The target is UbiE, a C-methylase of ubiquinone and menaquinone biosynthesis, from Micromonosporaceae. The site used here combines a largely hydrophobic surface between helices, an exposed β-strand and several flanking loops.

Target sequence: MSSEVVELFDRVADRYDEVLPFFEAFGRLCVDRLPPPGPGDRLLDVGAGRGAIAVPAHARGFAVTATDASAGMVGRLRQEHPELDARVMDAGRLDFDDDTFAVVTAGFVMHLLDDPRAAVREVKRVLKPGGLFAFTGPGRVPDGFEFADGSDALFAEFAQYLPPRGGMGEPFEELAALAAEGFTDLDETDLRIELAVPDAETFWQWLQTHGTRKFFDDLSAGHRAEFRARLIADLESRERVVLHRYAWLYRGRA

The starting design is a 64-residue minibinder: MSENDERYNDIVSEIRELNKQIREAEKGGDDGDDIKKLKKKLAKAVVILLAMLGFSVFVIETDR

Computed backbone of the complex, before any changes:
Amino acid sequence: MSSEVVELFDRVADRYDEVLPFFEAFGRLCVDRLPPPGPGDRLLDVGAGRGAIAVPAHARGFAVTATDASAGMVGRLRQEHPELDARVMDAGRLDFDDDTFAVVTAGFVMHLLDDPRAAVREVKRVLKPGGLFAFTGPGRVPDGFEFADGSDALFAEFAQYLPPRGGMGEPFEELAALAAEGFTDLDETDLRIELAVPDAETFWQWLQTHGTRKFFDDLSAGHRAEFRARLIADLESRERVVLHRYAWLYRGRA
Amino acid sequence: MSENDERYNDIVSEIRELNKQIREAEKGGDDGDDIKKLKKKLAKAVVILLAMLGFSVFVIETDR
Repeated sequence: MSSEVVELFDRVADRYDEVLPFFEAFGRLCVDRLPPPGPGDRLLDVGAGRGAIAVPAHARGFAVTATDASAGMVGRLRQEHPELDARVMDAGRLDFDDDTFAVVTAGFVMHLLDDPRAAVREVKRVLKPGGLFAFTGPGRVPDGFEFADGSDALFAEFAQYLPPRGGMGEPFEELAALAAEGFTDLDETDLRIELAVPDAETFWQWLQTHGTRKFFDDLSAGHRAEFRARLIADLESRERVVLHRYAWLYRGRA
Repeated sequence: MSENDERYNDIVSEIRELNKQIREAEKGGDDGDDIKKLKKKLAKAVVILLAMLGFSVFVIETDR
């Protein structure tokens, strides 16, 4: 990751779950799907952020080491969760011995790496034979995941104003990358959460901290302001607003 | 130009064209079934666009 991306991630991550607990919710779902720890089983959480996976994994009884490339994130993690062994570390160069961890996790990290294959190789190296790699990320729209009431209409109208884009990168093929590095028992599972949205302004601010921010940055100031005004008016007309999200959990055995 | 650049730009072009076709169909008084099919294609394209921007697709569900 470049220094600009790391600095942006530091700023965004602090606000991200403070507004709506997206990472916390998916982290819980990930941890719920891990095997129970055996005595002394170690778990490495790569890109731990504020501990959405590391904290509940520790509560389940794993001996957790949490790493992140951002010194700011590691500092906050140490302050908020002194029970965790938190370290600054690049996902592509894990400073651990071979065959150390029973489980490695990565919450919404792998798709952001400049070289995710190097990270997969390092994860394989530090996992014990038969150890589990479990990671979450975006991915394709799962079967049967549809807009519930046409709430997509505003995005649909304004998407026509988007300019062409470059710099989108190359696709990260999660299961293929695991297979290519020798992982077996591959699995992908769609995870779904529902987040109550407390008010329209909170939701608008949340949109500014996601990849949807790219959508709004590409709009003219006038279109962005119009979108915001219409979104807020629509949300305020409703008694209750629930955000439905999905993510994919990918797993493989070393 | 990467494969993802091409995919993204193709989706944006499709969204523009679908919006144009819907406006033209609404002006022409076309059958609601044709407009409904176009709107479904548009929603699918928007979902793909948002996923390519690095986020899982979201749905806002409400009681009114």

The binder's first helix runs along target residues A156 to P171, hydrogen bonding mainly to their backbone. Its second helix lies against target F147, F155 and F215, and a loop then leads into a short strand that pairs with target V242 and H244. All structures and outcomes below are computed, and none has been confirmed by experiment. Mutations always refer to the binder, and each candidate is built from and compared with the best design so far.

## Candidate 1: T62P

Binder T62, just past the strand, hydrogen bonds to target R238 and rests against R238 and V241. With proline here, predicted binding is essentially unchanged, and the mutation is not kept. P62 only grazes target R238 and R240, which suggests that the threonine's contacts contribute little.

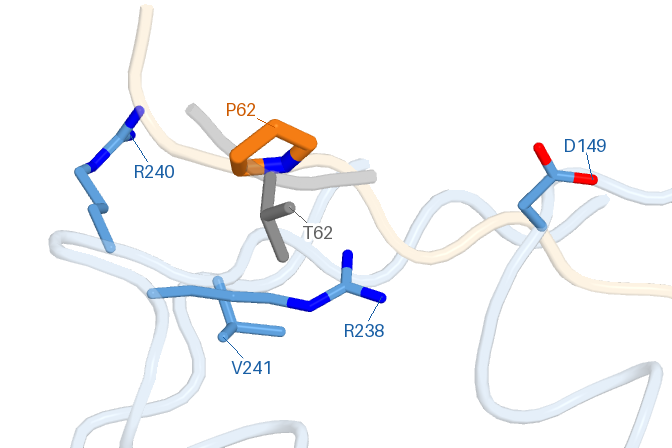
T62P near target R238, R240 and V241, with the old side chain in gray, the new one in orange and target residues in blue. Here and below, any dashes link polar atoms that lie close in one sampled model; the text goes by what most predictions agree on, which may be fewer bonds.

## Candidate 2: N9H+V57I+R64I

In the first helix, N9 touches target P164 and hydrogen bonds to the R165 backbone. Loop residue V57 sits against target F145, F147 and Y246, while binder R64 has no stable partner. The combination brings a large predicted loss. The binder can no longer be placed reliably, so no single mutation can be blamed.

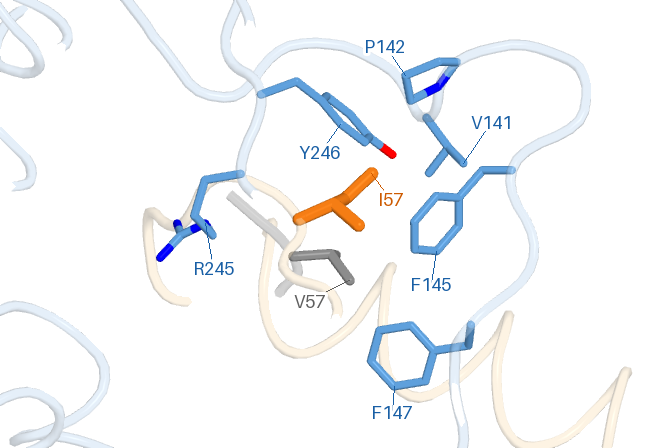
V57I among target F145, F147 and Y246.

## Candidate 3: N19D+I60K+R64Y

Binder N19 hydrogen bonds to the backbone of target A156, strand residue I60 contacts target S151, F203 and L235, and binder R64 is free. Predicted binding is sharply reduced. The binder shifts, D19 and K60 hold no lasting contacts, and Y64 merely brushes target R11. Placing a charge at a hydrophobic position such as 60 is a plausible cause, though it is not tested alone.

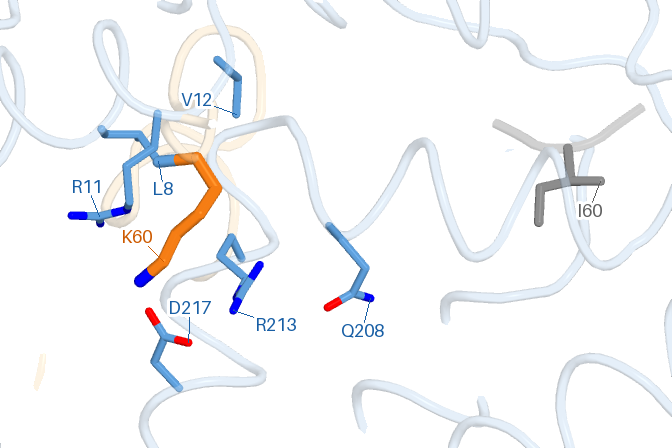
I60K, with the old binder laid onto the new pose near target R11, Q208 and R213.

## Candidate 4: T62V

Valine keeps the branched shape of T62, which lies against target R238 and V241, but lacks its hydroxyl. The mutation is predicted to be neutral and is set aside. V62 still touches R238 without a hydrogen bond, so that bond again appears dispensable.

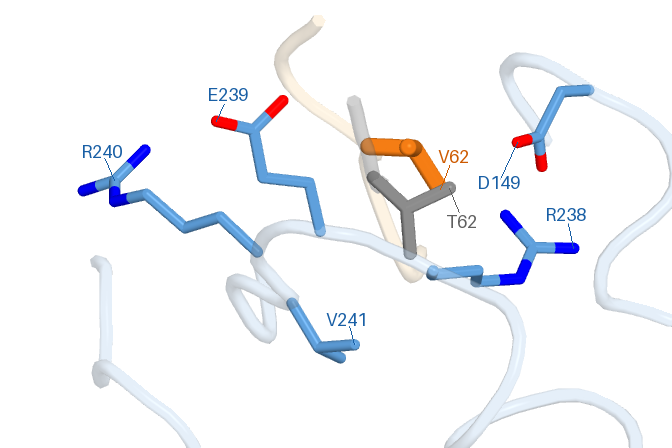
T62V beside target R238 and V241.

## Candidate 5: E61P

Strand residue E61 pairs backbone to backbone with target V242, touches A148 and hydrogen bonds to H244. Proline is strongly disfavored by the calculation, and no dependable binding mode emerges. Because proline has no amide hydrogen and restricts the backbone, it probably breaks the strand pairing.

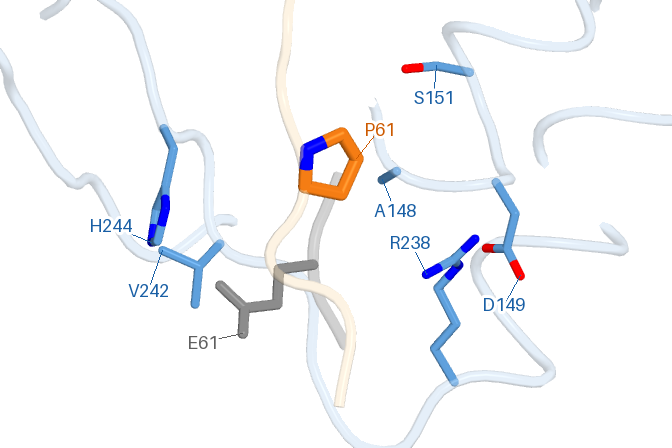
E61P with target A148, V242 and H244.

## Candidate 6: R16Y+V59T+E61F

Binder R16 hydrogen bonds to the backbone of target Q160 and L162. In the strand, V59 contacts target F145, F147 and A148, and E61 contacts target A148, V242 and H244. Together the mutations reduce predicted binding. The strand stays paired, but Y16 lacks the arginine's hydrogen bonds and T59 loses target F147 and A148. Either change could contribute, as could F61.

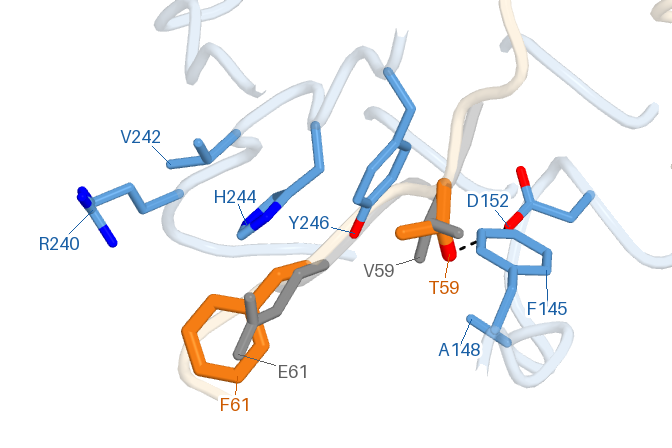
V59T and E61F against target F145, V242 and H244.

## Candidate 7: N4E

Early in the first helix, N4 touches target M168, G169 and P171 and hydrogen bonds to the G169 backbone. Predicted binding stays about level, and asparagine is retained. E4 still meets target M168 and P171, so the lost hydrogen bond seems to matter little.

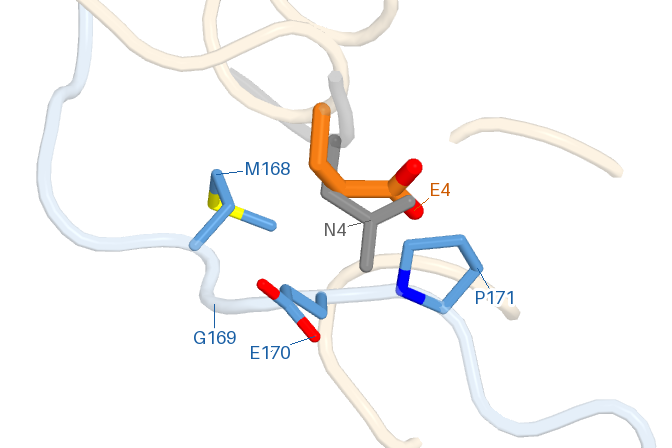
N4E next to target M168, G169 and P171.

## Candidate 8: R16I

This mutation replaces only R16, the binder's link to the backbone of target Q160 and L162. The result is a predicted loss. I16 still touches target Q160, but its side chain cannot donate hydrogen bonds. Arginine's long reach to backbone carbonyls is probably what suits this position.

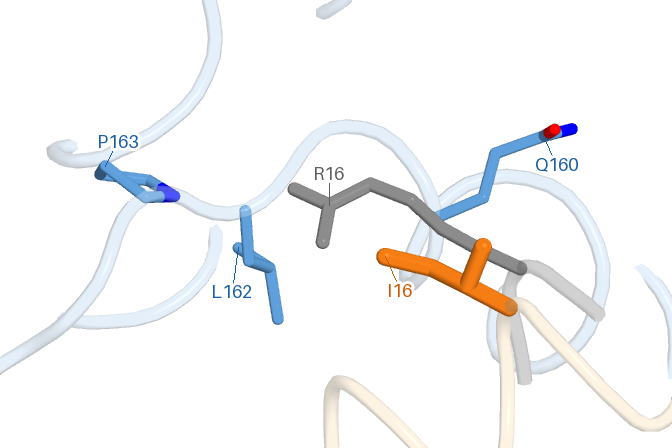
R16I facing target Q160, L162 and P163.

## Candidate 9: V57I

Isoleucine adds a carbon to binder V57, which lies among target F145, F147 and Y246. The calculation shows no real preference, so the starting design stands. I57 meets the same aromatic rings. The loss in candidate 2 therefore more likely involves N9H or R64I, and of those positions only N9 had steady contacts to lose.

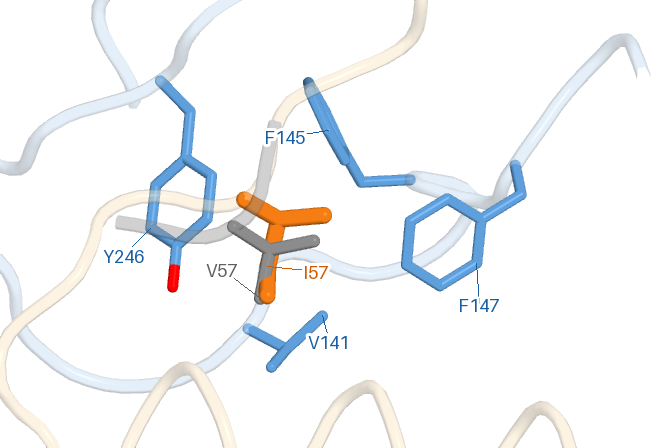
V57I with target V141, F145, F147 and Y246.

## Candidate 10: A51I+V57P+T62P

A51, in the second helix, scarcely reaches target G139. Binder V57 contacts target F145, F147 and Y246, and T62 contacts target R238 and V241. Predicted binding is improved, and this becomes the best design so far, with all three mutations carried forward.

I51 now lies along the target loop from P138 to V141. P57 rests on target P142 and F145, and its backbone hydrogen bonds to R245 and Y246. Since T62P alone is neutral, the gain probably comes from filling space at position 51, stiffening the loop at 57, or both.

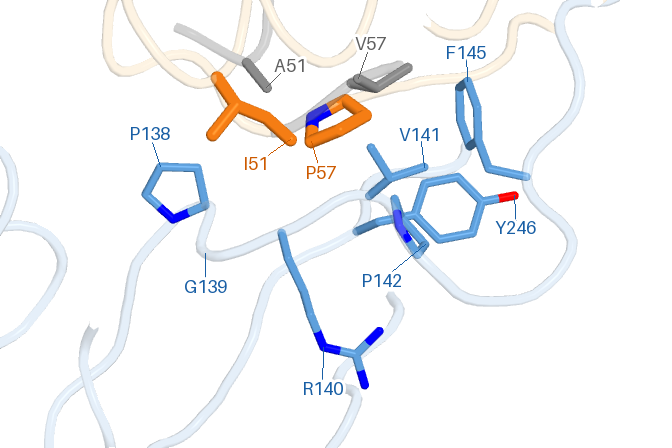
V57P and A51I beside target P138 to P142, F145 and Y246.

## Candidate 11: L53Q

Near the end of the second helix, L53 contacts target R165, K214 and F215. Glutamine is predicted to be highly deleterious. Of those partners, Q53 keeps only F215. An aromatic ring and the aliphatic stems of lysine and arginine likely make a poor setting for a polar amide.

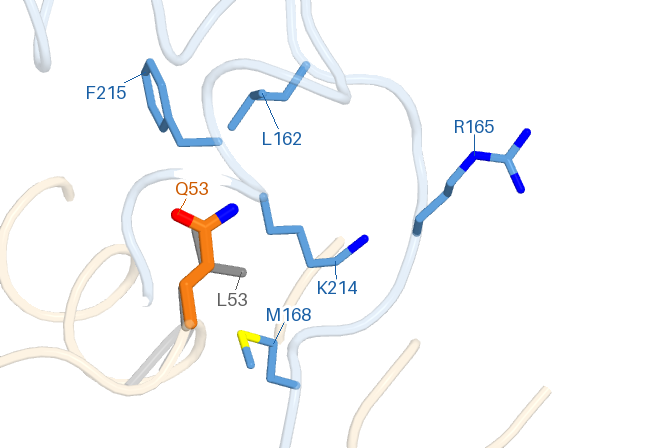
L53Q amid target R165, K214 and F215.

## Candidate 12: K40R+F58M+I60G

K40, in the second helix, skims target E146. In the strand, F58 sits among target F155, F203, L207, L243 and R245, and I60 meets target F203, L235 and V241. A large predicted loss follows. The binder moves, leaving M58 against target K214 and both R40 and G60 without stable partners. Removing hydrophobic bulk from the strand is the likely cause, although the mutations' effects cannot be separated.

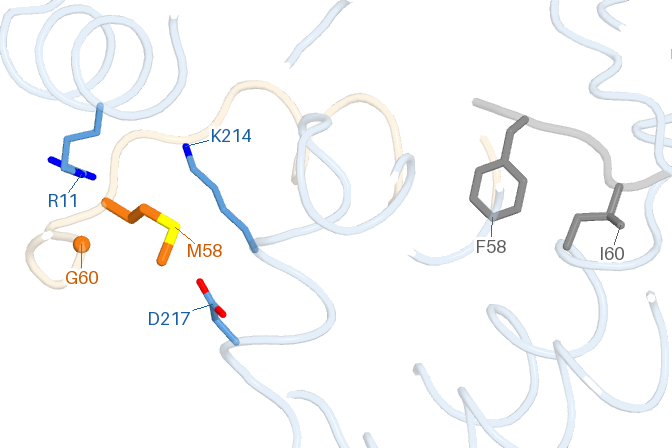
F58M and I60G, with the old binder laid onto the new pose near target R11, K214 and D217.

## Candidate 13: E61N

In the best design so far, E61 pairs with the backbone of target V242 and leans on H244. Asparagine yields a predicted gain and is carried forward. N61 preserves the pairing but gives up the H244 contact, while binder F55 gains target L207 and binder I60 trades target F203 and V241 for R238. These mixed changes do not clearly explain the improvement.

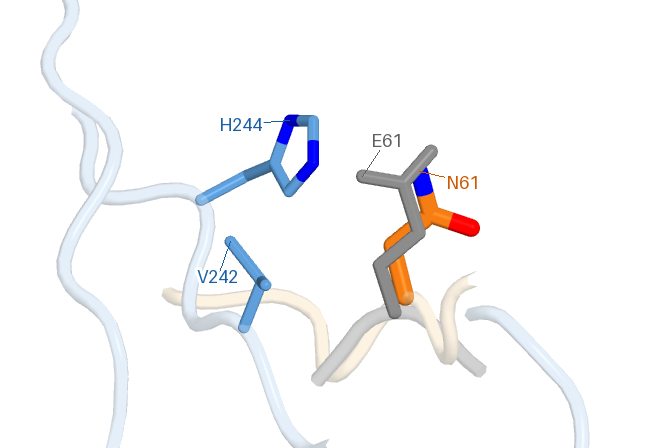
E61N alongside target V242 and H244.

## Candidate 14: Y8T+R16E+P62Y

Binder Y8 lies against target R165 and M168, R16 bonds to the backbone of target Q160 and L162, and binder P62 has no consistent contact. The calculation strongly disfavors this set and finds no reliable placement. Losing the ring at position 8 and reversing the charge at 16 may loosen the first helix, but a role for P62Y cannot be excluded.

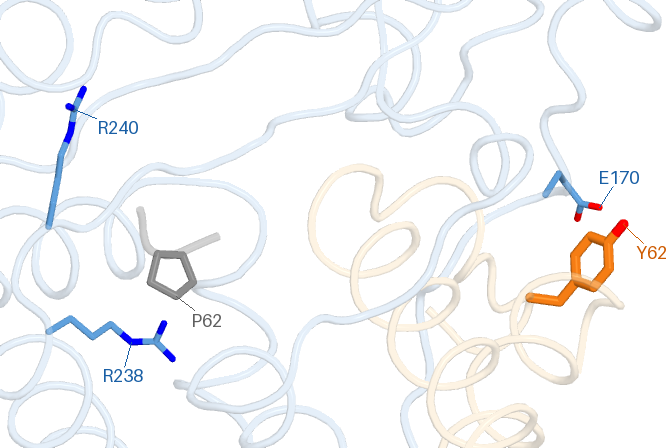
P62Y, with the variant laid onto the earlier design's pose near target E170, R238 and R240.

## Candidate 15: L53Q

L53Q is now made in the design carrying N61, where the leucine touches target K214 and F215. Predicted binding is again greatly reduced, and this time the binder's position is uncertain. The same result in two backgrounds supports the inference that this spot needs a nonpolar side chain.

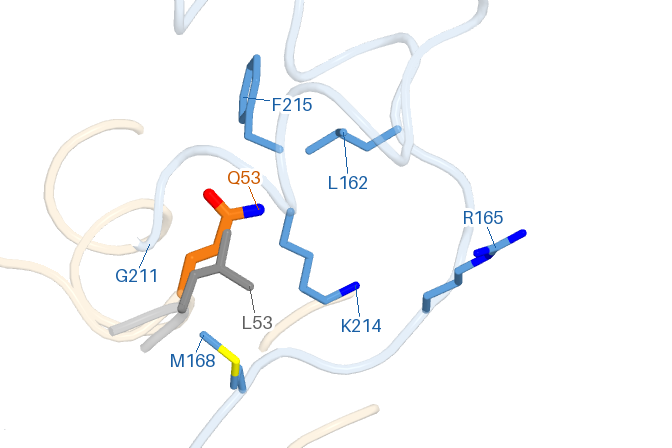
L53Q near target L162, K214 and F215.

## Candidate 16: F58L

Binder F58 is surrounded by target F155, F203, L243 and R245. Although leucine is also hydrophobic, the predicted loss is large. L58 loses target L243 and gains W206, and contacts at the binder's distant N-terminus fall away. The pocket appears to need the size or flat aromatic face of phenylalanine.

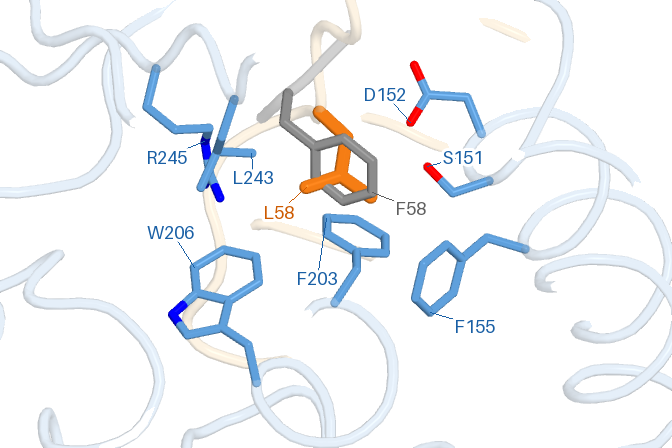
F58L among target F155, F203, W206 and L243.

## Candidate 17: D5Q

In the first helix, D5 touches target G166 and M168 and hydrogen bonds to the backbone of G167 and M168. Glutamine reduces predicted binding severely. Q5 keeps only the contact with target G166. A short, charged carboxylate is well suited to accepting hydrogen bonds from a loop's backbone amides, and the longer, neutral side chain probably cannot reproduce that fit.

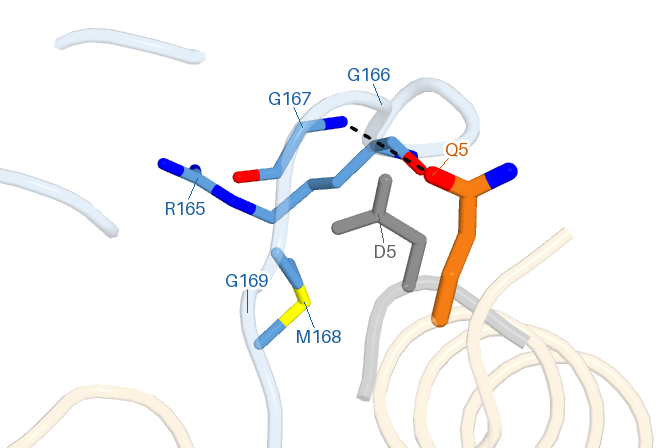
D5Q beside target residues R165 to G169.

## Candidate 18: L50W

L50, in the second helix, rests on target F155. Tryptophan is predicted to be deleterious and is not kept. W50 adds a contact with target F147, but binder F55 loses target W206 and L207, and binder P57 loses its hydrogen bond to target R245. The bulky ring may gain its contact at the cost of disturbing the binder's neighboring loop.

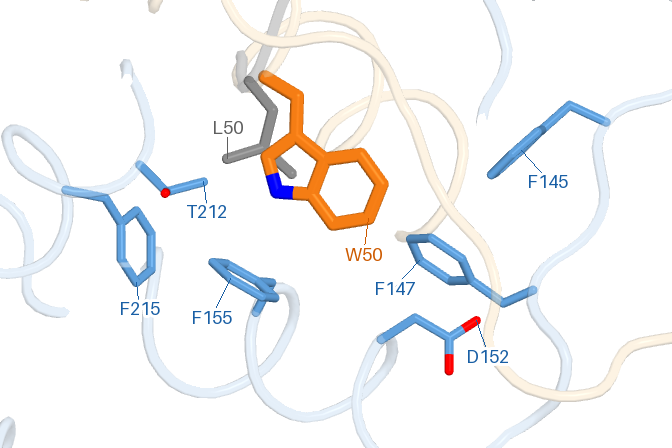
L50W with target F147, F155 and F215.

## The final design and the target's preferences

The best design overall is candidate 13, which carries A51I+V57P+E61N+T62P and is predicted to bind better than the starting design, with a confidently modelled interface.

Final sequence: MSENDERYNDIVSEIRELNKQIREAEKGGDDGDDIKKLKKKLAKAVVILLIMLGFSPFVINPDR

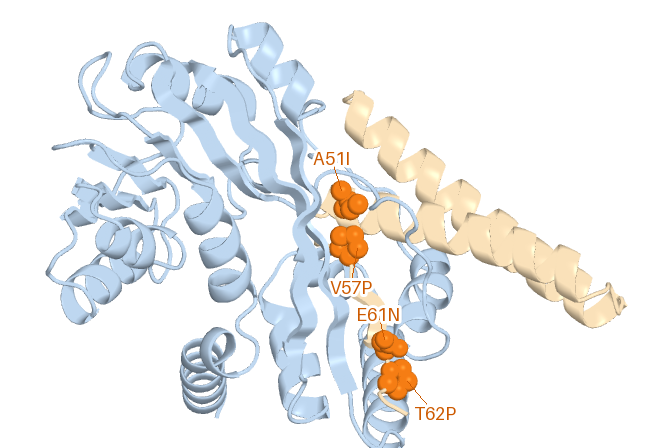
The final complex, with the target in pale blue, the binder in pale orange and the side chains that differ from the start as orange spheres.

Along the binder's first helix, the predictions favor polar side chains that reach the target's backbone, especially aspartate at 5, arginine at 16 and probably asparagine at 9. In the second helix they favor medium-sized aliphatic residues, with leucine at 50 and 53. Isoleucine at 51 and proline at 57 are favored together against the target's P138 to F145 stretch, though their separate contributions are unknown.

The binder's strand does best with phenylalanine at 58, probably a hydrophobic residue at 60, and a residue at 61 that can pair with target V242, asparagine being the best tried. Positions 4 and 62 tolerate the single mutations tested. The calculations argue against proline at 61, a polar residue at 53, extra bulk at 50, a smaller side chain at 58, and mutations that remove the hydrogen bonds made by D5 or R16.